Replacements in an antibody Fv against UPF0434 protein SYN_00137

The target is UPF0434 protein SYN_00137: MPIRKELLDILVCPQCRGKLDLIEKEKALTCTGCRLLYEIRNGIPVMLTDQAVTQDNDQPRSTPRLP

The starting Fv, numbered sequentially along each chain: VH: QVQLVESGGGVVQPGRSLRLSCAASGFTLSDYNMHWVRQAPGKGLEWVAVILKGGSGKYSVDSVKGRFTISRDNSKNTLFLQMNSLRAEDTAVYYCAKAFGNGIFQLDMAVWGQGTTVTVSS VL: QSVLTQPPSVSAAPGQKVTISCSGSSSLTVYLGVSWYQQLPGTAPKLLIYDNNKRPSGIPDRFSGSKSGTSTTLGITGLQTGDEADYYCGTLDLSNISWVFGGGTKLTVL

Predicted starting complex, target first:
Amino acid sequence: MPIRKELLDILVCPQCRGKLDLIEKEKALTCTGCRLLYEIRNGIPVMLTDQAVTQDNDQPRSTPRLP
Amino acid sequence: QVQLVESGGGVVQPGRSLRLSCAASGFTLSDYNMHWVRQAPGKGLEWVAVILKGGSGKYSVDSVKGRFTISRDNSKNTLFLQMNSLRAEDTAVYYCAKAFGNGIFQLDMAVWGQGTTVTVSS
Amino acid sequence: QSVLTQPPSVSAAPGQKVTISCSGSSSLTVYLGVSWYQQLPGTAPKLLIYDNNKRPSGIPDRFSGSKSGTSTTLGITGLQTGDEADYYCGTLDLSNISWVFGGGTKLTVL
């Protein structure tokens, strides 16, 4: 069940209060400010920070910084 | 100081119309989501309608859809509820409420007026 | 469909603690923040708690909120006769894009 677009006018990121964007392919809301991704189940976003995942395209490098 | 004052209530017959007003002071009404909430005599709170800040939408409880319209006049800093086709079950005290900007929904009702009474009886 | 359930009444003596529960269906309360409102006799409601457990400025810390599963609880410690009121929980019903209140709980301070 797709999320209603009207919810995007109401909801803010529960962590940083930033704007949420819809990722239709992944059925999720993402906050570009804090990079949290909130799952959508049956058209209802799970707006809980402890169930959100971090959407991070950059893996931390294990190469140490040289002094 | 932030203040909301409702007016326009009264006694009307079923099928008639009333328009409620909510005069806001101490803040710019269009910057906040605004609600109408009603309370029938001896009963609990019932949410009626919301108008979203910036004019992005209006939503209402199913029992009033097609009959009640929430609106605002930004030049007068005033919220309205146009109530058409009134029924006995619409008898209540009607409150306007200013939403809190800090909650997840931006809809929690932080400031309330003192209410105006609507009585629908034949 | 989605109804927030509260006990109709609770009572306790001055100085004691009381809790008021608010429960709804999993589609309503698992994904949303709950707010609590106090309505003193003959007055308009007042916001006590938002986002399950946060207090707006000016609300004393003897009012608290917590969430466990599909249930949210308002706690009041150090009860005073002035706390005698009706208490309502409320939240957004995402399936209908509408606000809902619980049925209310009358607190009597004996």

All structures and binding changes described here are computed predictions, not experimental observations.

Does heavy-chain G101->R / light-chain Y31->F make this Fv a better binder? No, it is predicted to be about the same. Heavy-chain G101 has no steady contact, and arginine there only grazes target R17. Light-chain Y31 rests against target I44 and V46, while phenylalanine, which keeps the ring without the hydroxyl, just brushes I44 and L48. Neither replacement adds a firm contact, and the starting design remains the current lead.

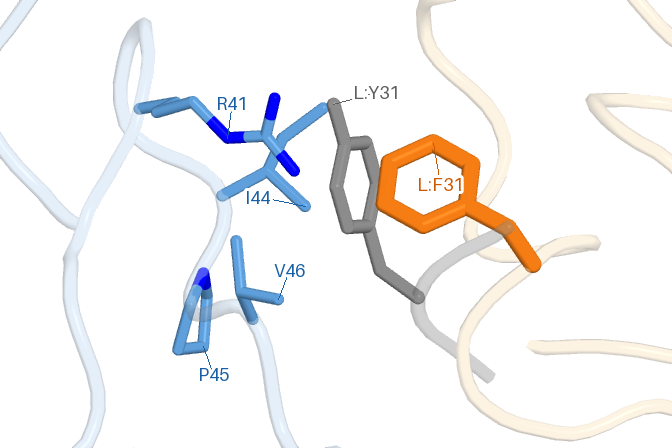
Light-chain Y31->F near target R41, I44, P45 and V46, with the old side chain gray, the new one orange and target residues blue. In every panel, a dashed line is a polar contact in that particular model; the text goes by what most predictions agree on, which may be fewer bonds.

Assume heavy-chain I104->F / F105->W is introduced. Is binding predicted to drop? Yes, it is. In the current lead, heavy-chain I104 pairs its backbone with that of target V12 and lies against P14, while heavy-chain F105 meets target L11. Both replacements add bulk, which may crowd this stretch of CDR-H3, but the variant cannot be placed reliably on the target, so that is only an inference. Neither is kept.

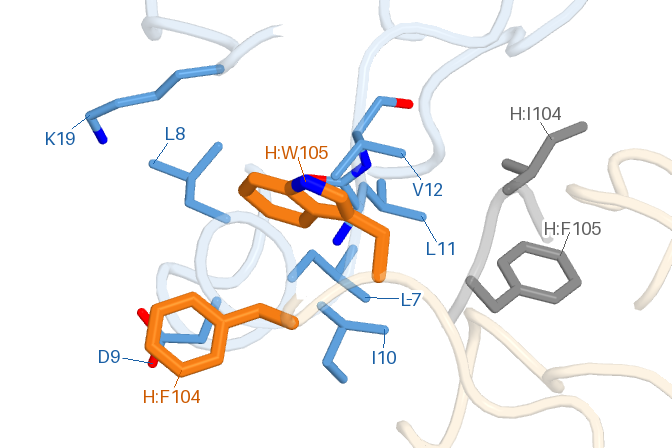
Heavy-chain I104->F / F105->W laid onto the earlier design's pose, with target L7 through V12 and K19.

Is the heavy-chain Q106->L variant going to bind the target worse? No, it is predicted to bind about equally. The glutamine hydrogen bonds to the backbone of target I10 and touches V12. Leucine bonds to I10 through its own backbone and makes nonpolar contact with both residues. Elsewhere, heavy-chain S56 gains a hydrogen bond to target D9, and light-chain L92 and I97 reach target I10. The contacts do not explain why these additions bring no gain, and the current lead stands.

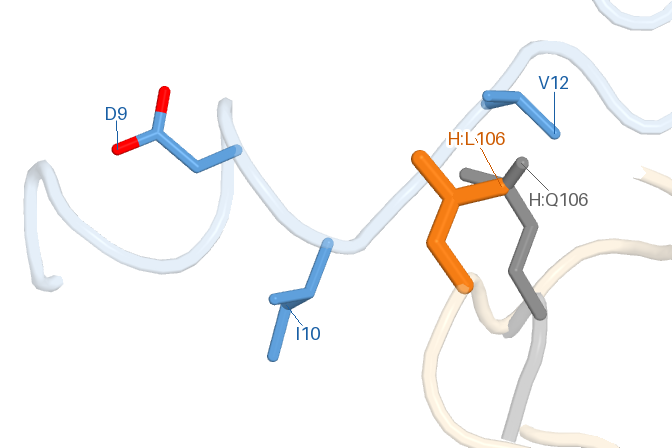
Heavy-chain Q106->L with target D9, I10 and V12.

What does light-chain Y31->I / L94->D do to the strength of the complex? It is predicted to weaken it. Light-chain Y31 and L94 together cover a hydrophobic patch formed by target L7, I44, P45 and V46. The variant has no dependable modelled position. Placing a charged aspartate on this patch is probably costly, though losing the aromatic ring may also matter. Both replacements are dropped.

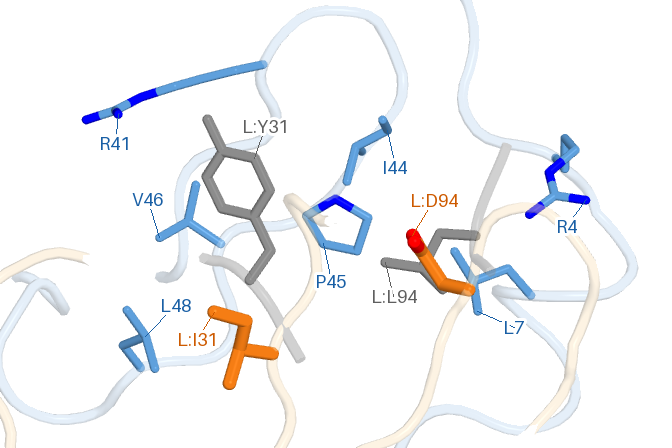
Light-chain Y31->I / L94->D with target R4, L7, R41, I44, P45, V46 and L48.

Does the light-chain D51->H / I97->E variant show enhanced affinity over the current lead? No, its predicted affinity is diminished. Light-chain D51 forms a salt bridge with target R17, and light-chain I97 lies against target R4 and L7. Histidine gives up the negative charge, and glutamate puts a charge in place of a nonpolar side chain. Either could be responsible, but the new contacts are too uncertain to read. The pair is left behind.

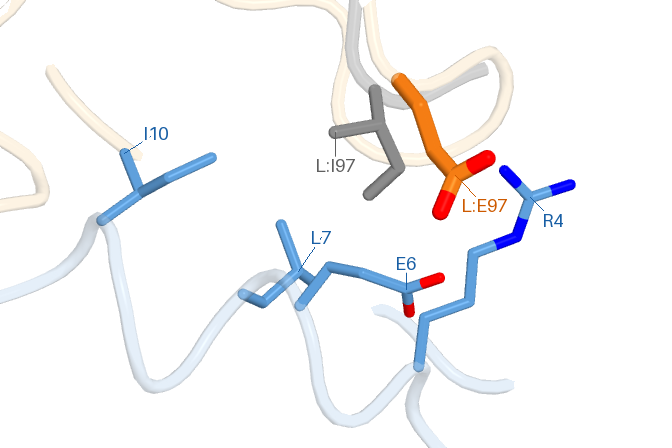
Light-chain I97->E, with the variant laid onto the earlier design's pose, beside target R4, E6, L7 and I10.

How would you describe the impact of heavy-chain S56->G / light-chain L94->G on binding? Negative, according to the prediction. Heavy-chain S56 has no steady contact, whereas light-chain L94 touches target L7, I44 and P45. Removing the leucine side chain is the likelier cause, although glycine could loosen either loop and the variant's placement is unresolved. The starting design is still the current lead.

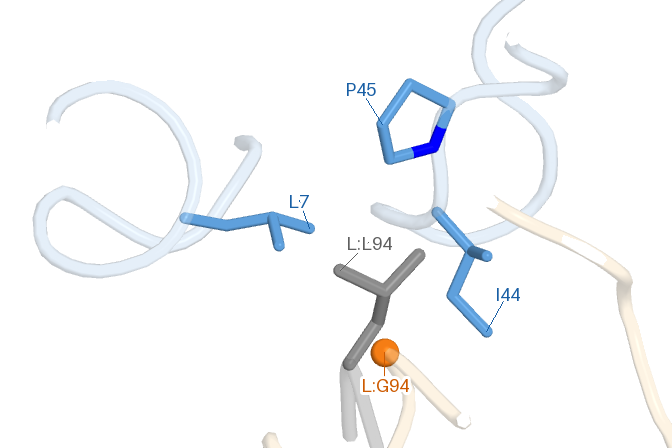
Light-chain L94->G with target L7, I44 and P45.

Does heavy-chain I104->N / light-chain L94->M make this Fv a better binder? Yes, it is predicted to. Light-chain M94 keeps the leucine's contacts with target L7, I44 and P45 and adds L11, suggesting that a longer, flexible nonpolar side chain suits this patch. Heavy-chain N104 still touches target P14 but lacks the backbone bond to V12. Heavy-chain L52, Y59 and F105 gain contacts with target D9, I10 and M47 respectively, while heavy-chain Q106 loses its hydrogen bond to I10. Neither replacement can be credited alone, and both enter the current lead.

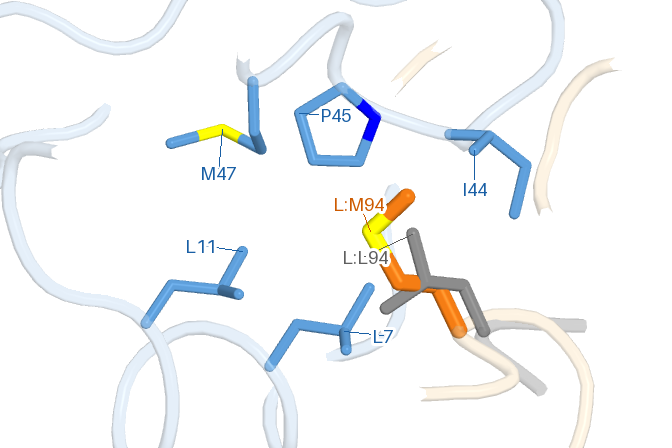
Light-chain L94->M with target L7, L11, I44, P45 and M47.

Assume heavy-chain L52->H / light-chain L32->W is introduced. Is binding predicted to drop? Yes, and sharply. Heavy-chain L52 lies against target D9, and light-chain L32 skims target M47 and L48. Histidine is more polar than leucine, and tryptophan may need more room than the site offers. Without a trustworthy arrangement of the complex, the cause stays open. Neither replacement is kept.

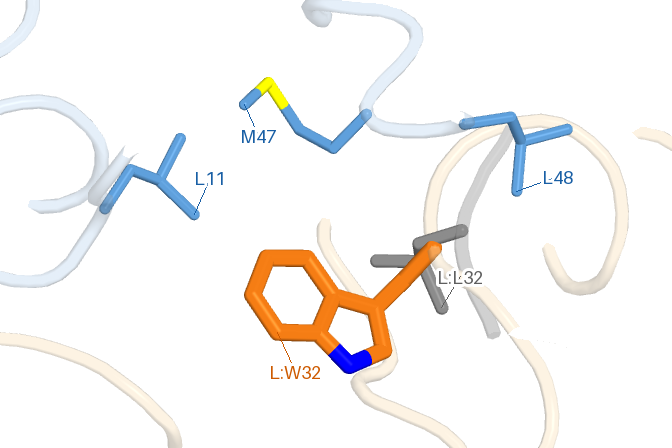
Light-chain L32->W with target L11, M47 and L48.

Is the heavy-chain Q106->K variant going to bind the target worse? Yes, worse binding is predicted. In the current lead the glutamine rests against target R17, whereas lysine only brushes target I10. Heavy-chain L52 and Y59 lose their contacts with target D9 and I10, and heavy-chain N102 loses its hydrogen bond to R17. In this loop, an added positive charge may sit poorly near the target's arginine. The current lead keeps Q106.

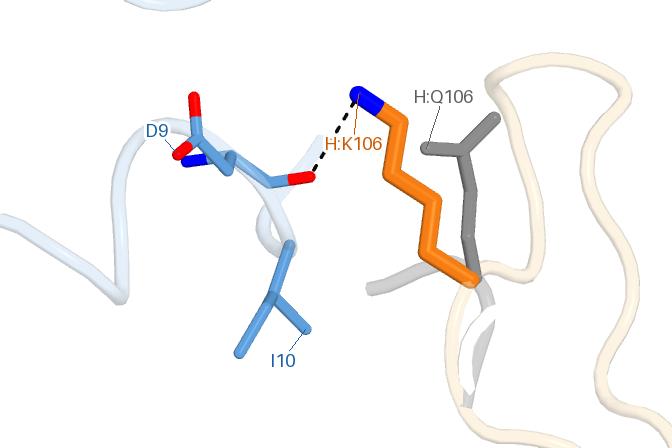
Heavy-chain Q106->K, with the old binder laid onto the new pose, beside target D9 and I10.

What does heavy-chain G101->D / F105->R do to the strength of the complex? It strengthens it in the prediction. Heavy-chain G101 hardly reaches target R17, but D101 hydrogen bonds to it through the backbone, and the negative side chain may complement the arginine. Heavy-chain R105 trades the phenylalanine's contacts with target L11 and M47 for glancing ones with I10 and L11. Heavy-chain N104 gains the backbone bond to target V12 and light-chain I97 reaches target I10, while heavy-chain L52, Y59 and Q106 lose contacts. The benefit may come from a resettled CDR-H3, but it cannot be assigned to either replacement. Both join the current lead.

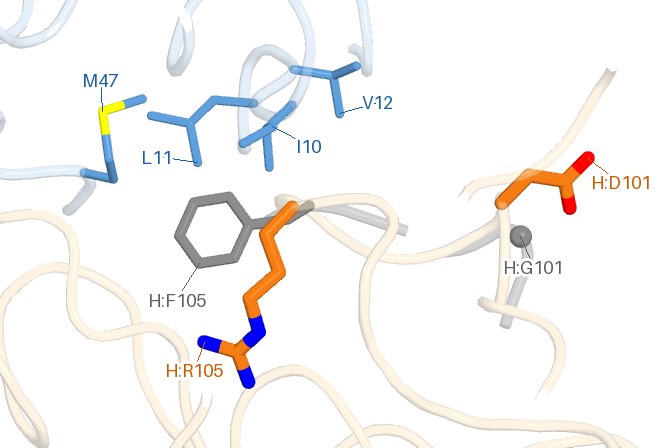
Heavy-chain G101->D / F105->R with target I10, L11, V12 and M47.

Does the heavy-chain N102->R variant show enhanced affinity over the current lead? No, its predicted affinity is comparable. The asparagine makes a backbone hydrogen bond to target R17, while arginine instead brings a like charge close to it. That looks unfavorable, so the contacts do not explain the level outcome. N102 stays.

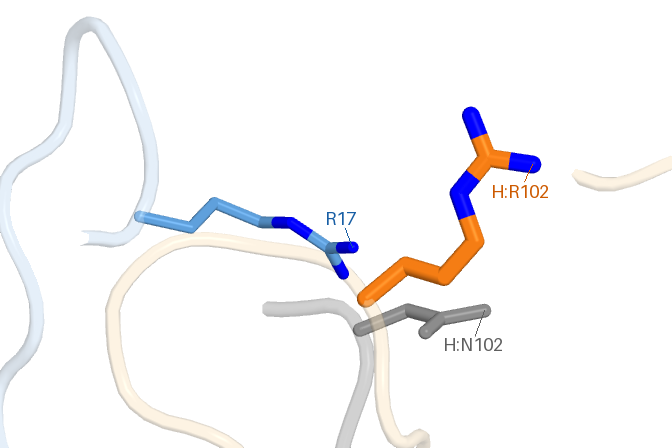
Heavy-chain N102->R with target R17.

How would you describe the impact of heavy-chain L107->F on binding? Strongly negative, as computed. Both side chains touch target I10, but the surrounding loop changes. Heavy-chain D101 loses its bond to target R17, heavy-chain N104 loses both target V12 and P14, and heavy-chain R105 comes close to the like charge of R17. A new hydrogen bond from heavy-chain Q106 to target I10 and a contact between light-chain M94 and target L11 do not compensate. The larger ring probably shifts CDR-H3 out of its fit, and L107 is retained.

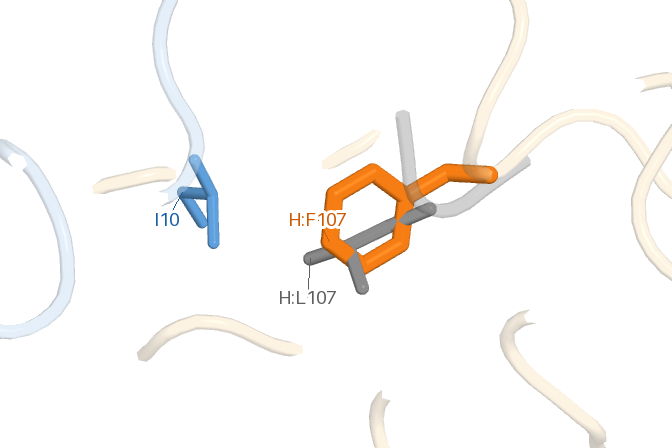
Heavy-chain L107->F with target I10.

Does light-chain Y31->N / S95->I make this Fv a better binder? No, it is predicted to make it a worse one. Light-chain Y31 now lies against target R41, I44 and V46 and pairs its backbone with that of M47. Asparagine keeps all but the R41 contact. Light-chain I95 preserves the serine's backbone bond to target R4 and adds contacts with M1 and I44, while light-chain I97 loses target I10. Loss of the broad tyrosine ring is a plausible cause, though it is not isolated. The current lead is unchanged.

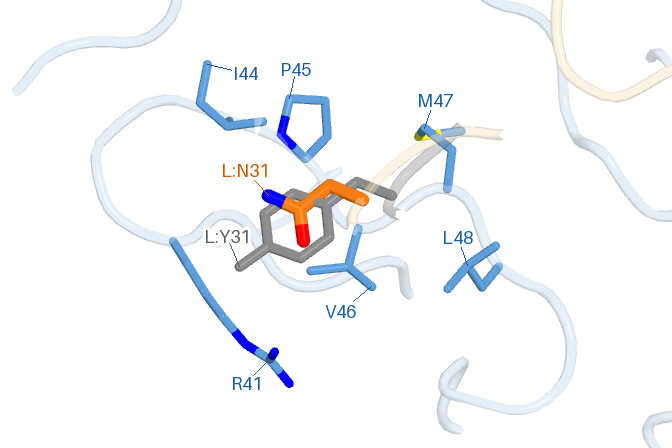
Light-chain Y31->N with target R41 and I44 through L48.

Assume heavy-chain D101->V / light-chain Y31->S is introduced. Is binding predicted to drop? Yes, it is expected to fall. Heavy-chain V101 lacks the aspartate's charge and its backbone bond to target R17, which it only grazes. Light-chain S31 keeps the backbone pairing with target M47 but gives up R41, I44 and V46. Both losses could contribute, despite a gained contact between light-chain M94 and target L11. Neither replacement is carried forward.

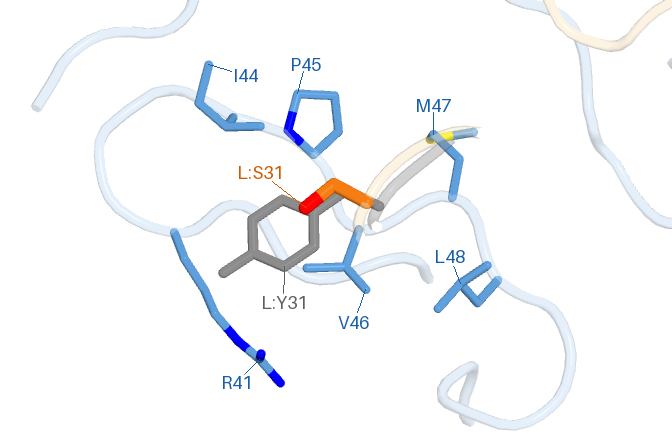
Light-chain Y31->S with target R41 and I44 through L48.

Is heavy-chain Q106->K, made on the current lead with heavy-chain D101 and R105, going to bind the target worse? No, it is predicted to bind better. Here the glutamine touches target V12, while lysine lies against target I10 and forms a backbone-to-backbone hydrogen bond with it. The same replacement lowers predicted binding in the loop with G101 and F105, so its effect depends on those neighbors. Perhaps D101 offsets the added charge, or the altered loop presents the lysine differently. K106 is kept.

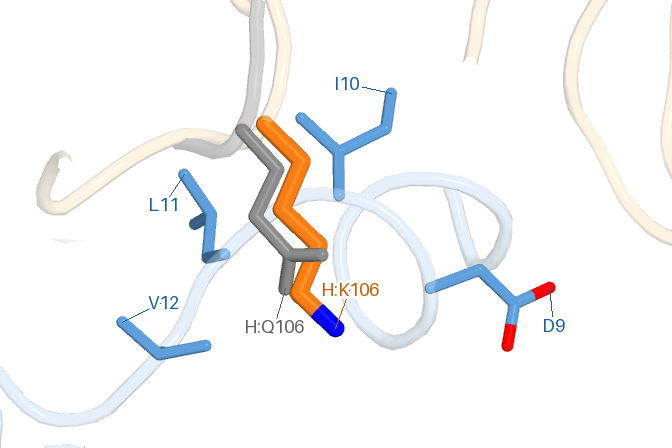
Heavy-chain Q106->K with target D9, I10, L11 and V12.

The best design overall carries heavy-chain G101->D / I104->N / F105->R / Q106->K and light-chain L94->M. It is predicted to bind far better than the start, with moderate confidence in its modelled interface. Its sequence is: VH: QVQLVESGGGVVQPGRSLRLSCAASGFTLSDYNMHWVRQAPGKGLEWVAVILKGGSGKYSVDSVKGRFTISRDNSKNTLFLQMNSLRAEDTAVYYCAKAFDNGNRKLDMAVWGQGTTVTVSS VL: QSVLTQPPSVSAAPGQKVTISCSGSSSLTVYLGVSWYQQLPGTAPKLLIYDNNKRPSGIPDRFSGSKSGTSTTLGITGLQTGDEADYYCGTLDMSNISWVFGGGTKLTVL

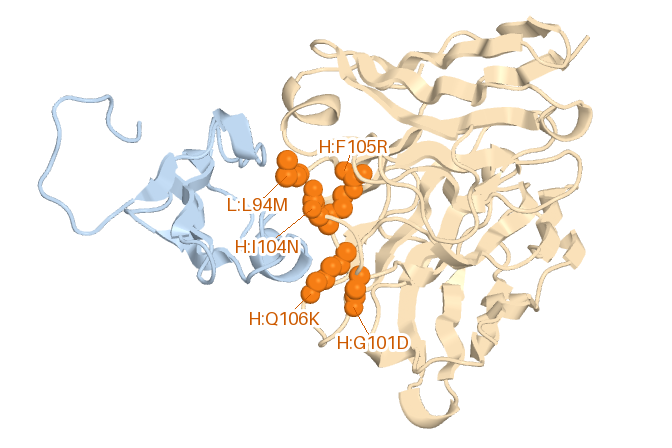
The whole final complex, with the target pale blue, the binder pale orange and side chains that differ from the start as orange spheres.

On the light chain, the predictions favor substantial nonpolar or aromatic side chains over the target's hydrophobic surface. Light-chain M94 covers target L7, I44 and P45, light-chain I97 meets target R4, L7 and I10, and light-chain L32 meets target L11 and M47. Light-chain 31 appears to prefer an aromatic ring, with tyrosine covering target I44 and V46 and hydrogen bonding to R41 and the backbone of M47.

On the heavy chain, they favor a CDR-H3 that can make backbone hydrogen bonds: from positions 101 to 103 to target R17, from N104 to target V12, and from K106 to target I10. Lysine at 106 helps only in the loop carrying D101 and R105, while position 102 tolerates arginine. Heavy-chain L52 and L107 supply aliphatic contacts to target I10, and heavy-chain Y59 hydrogen bonds to target E6.

The clearest thing to avoid, by these predictions, is phenylalanine at heavy-chain 107. Paired replacements, where blame is less certain, also argue against enlarging heavy-chain 104 and 105 together, histidine at heavy-chain 52 with tryptophan at light-chain 32, removing the ring at light-chain 31, glycine or aspartate at light-chain 94, and histidine at light-chain 51 with glutamate at light-chain 97.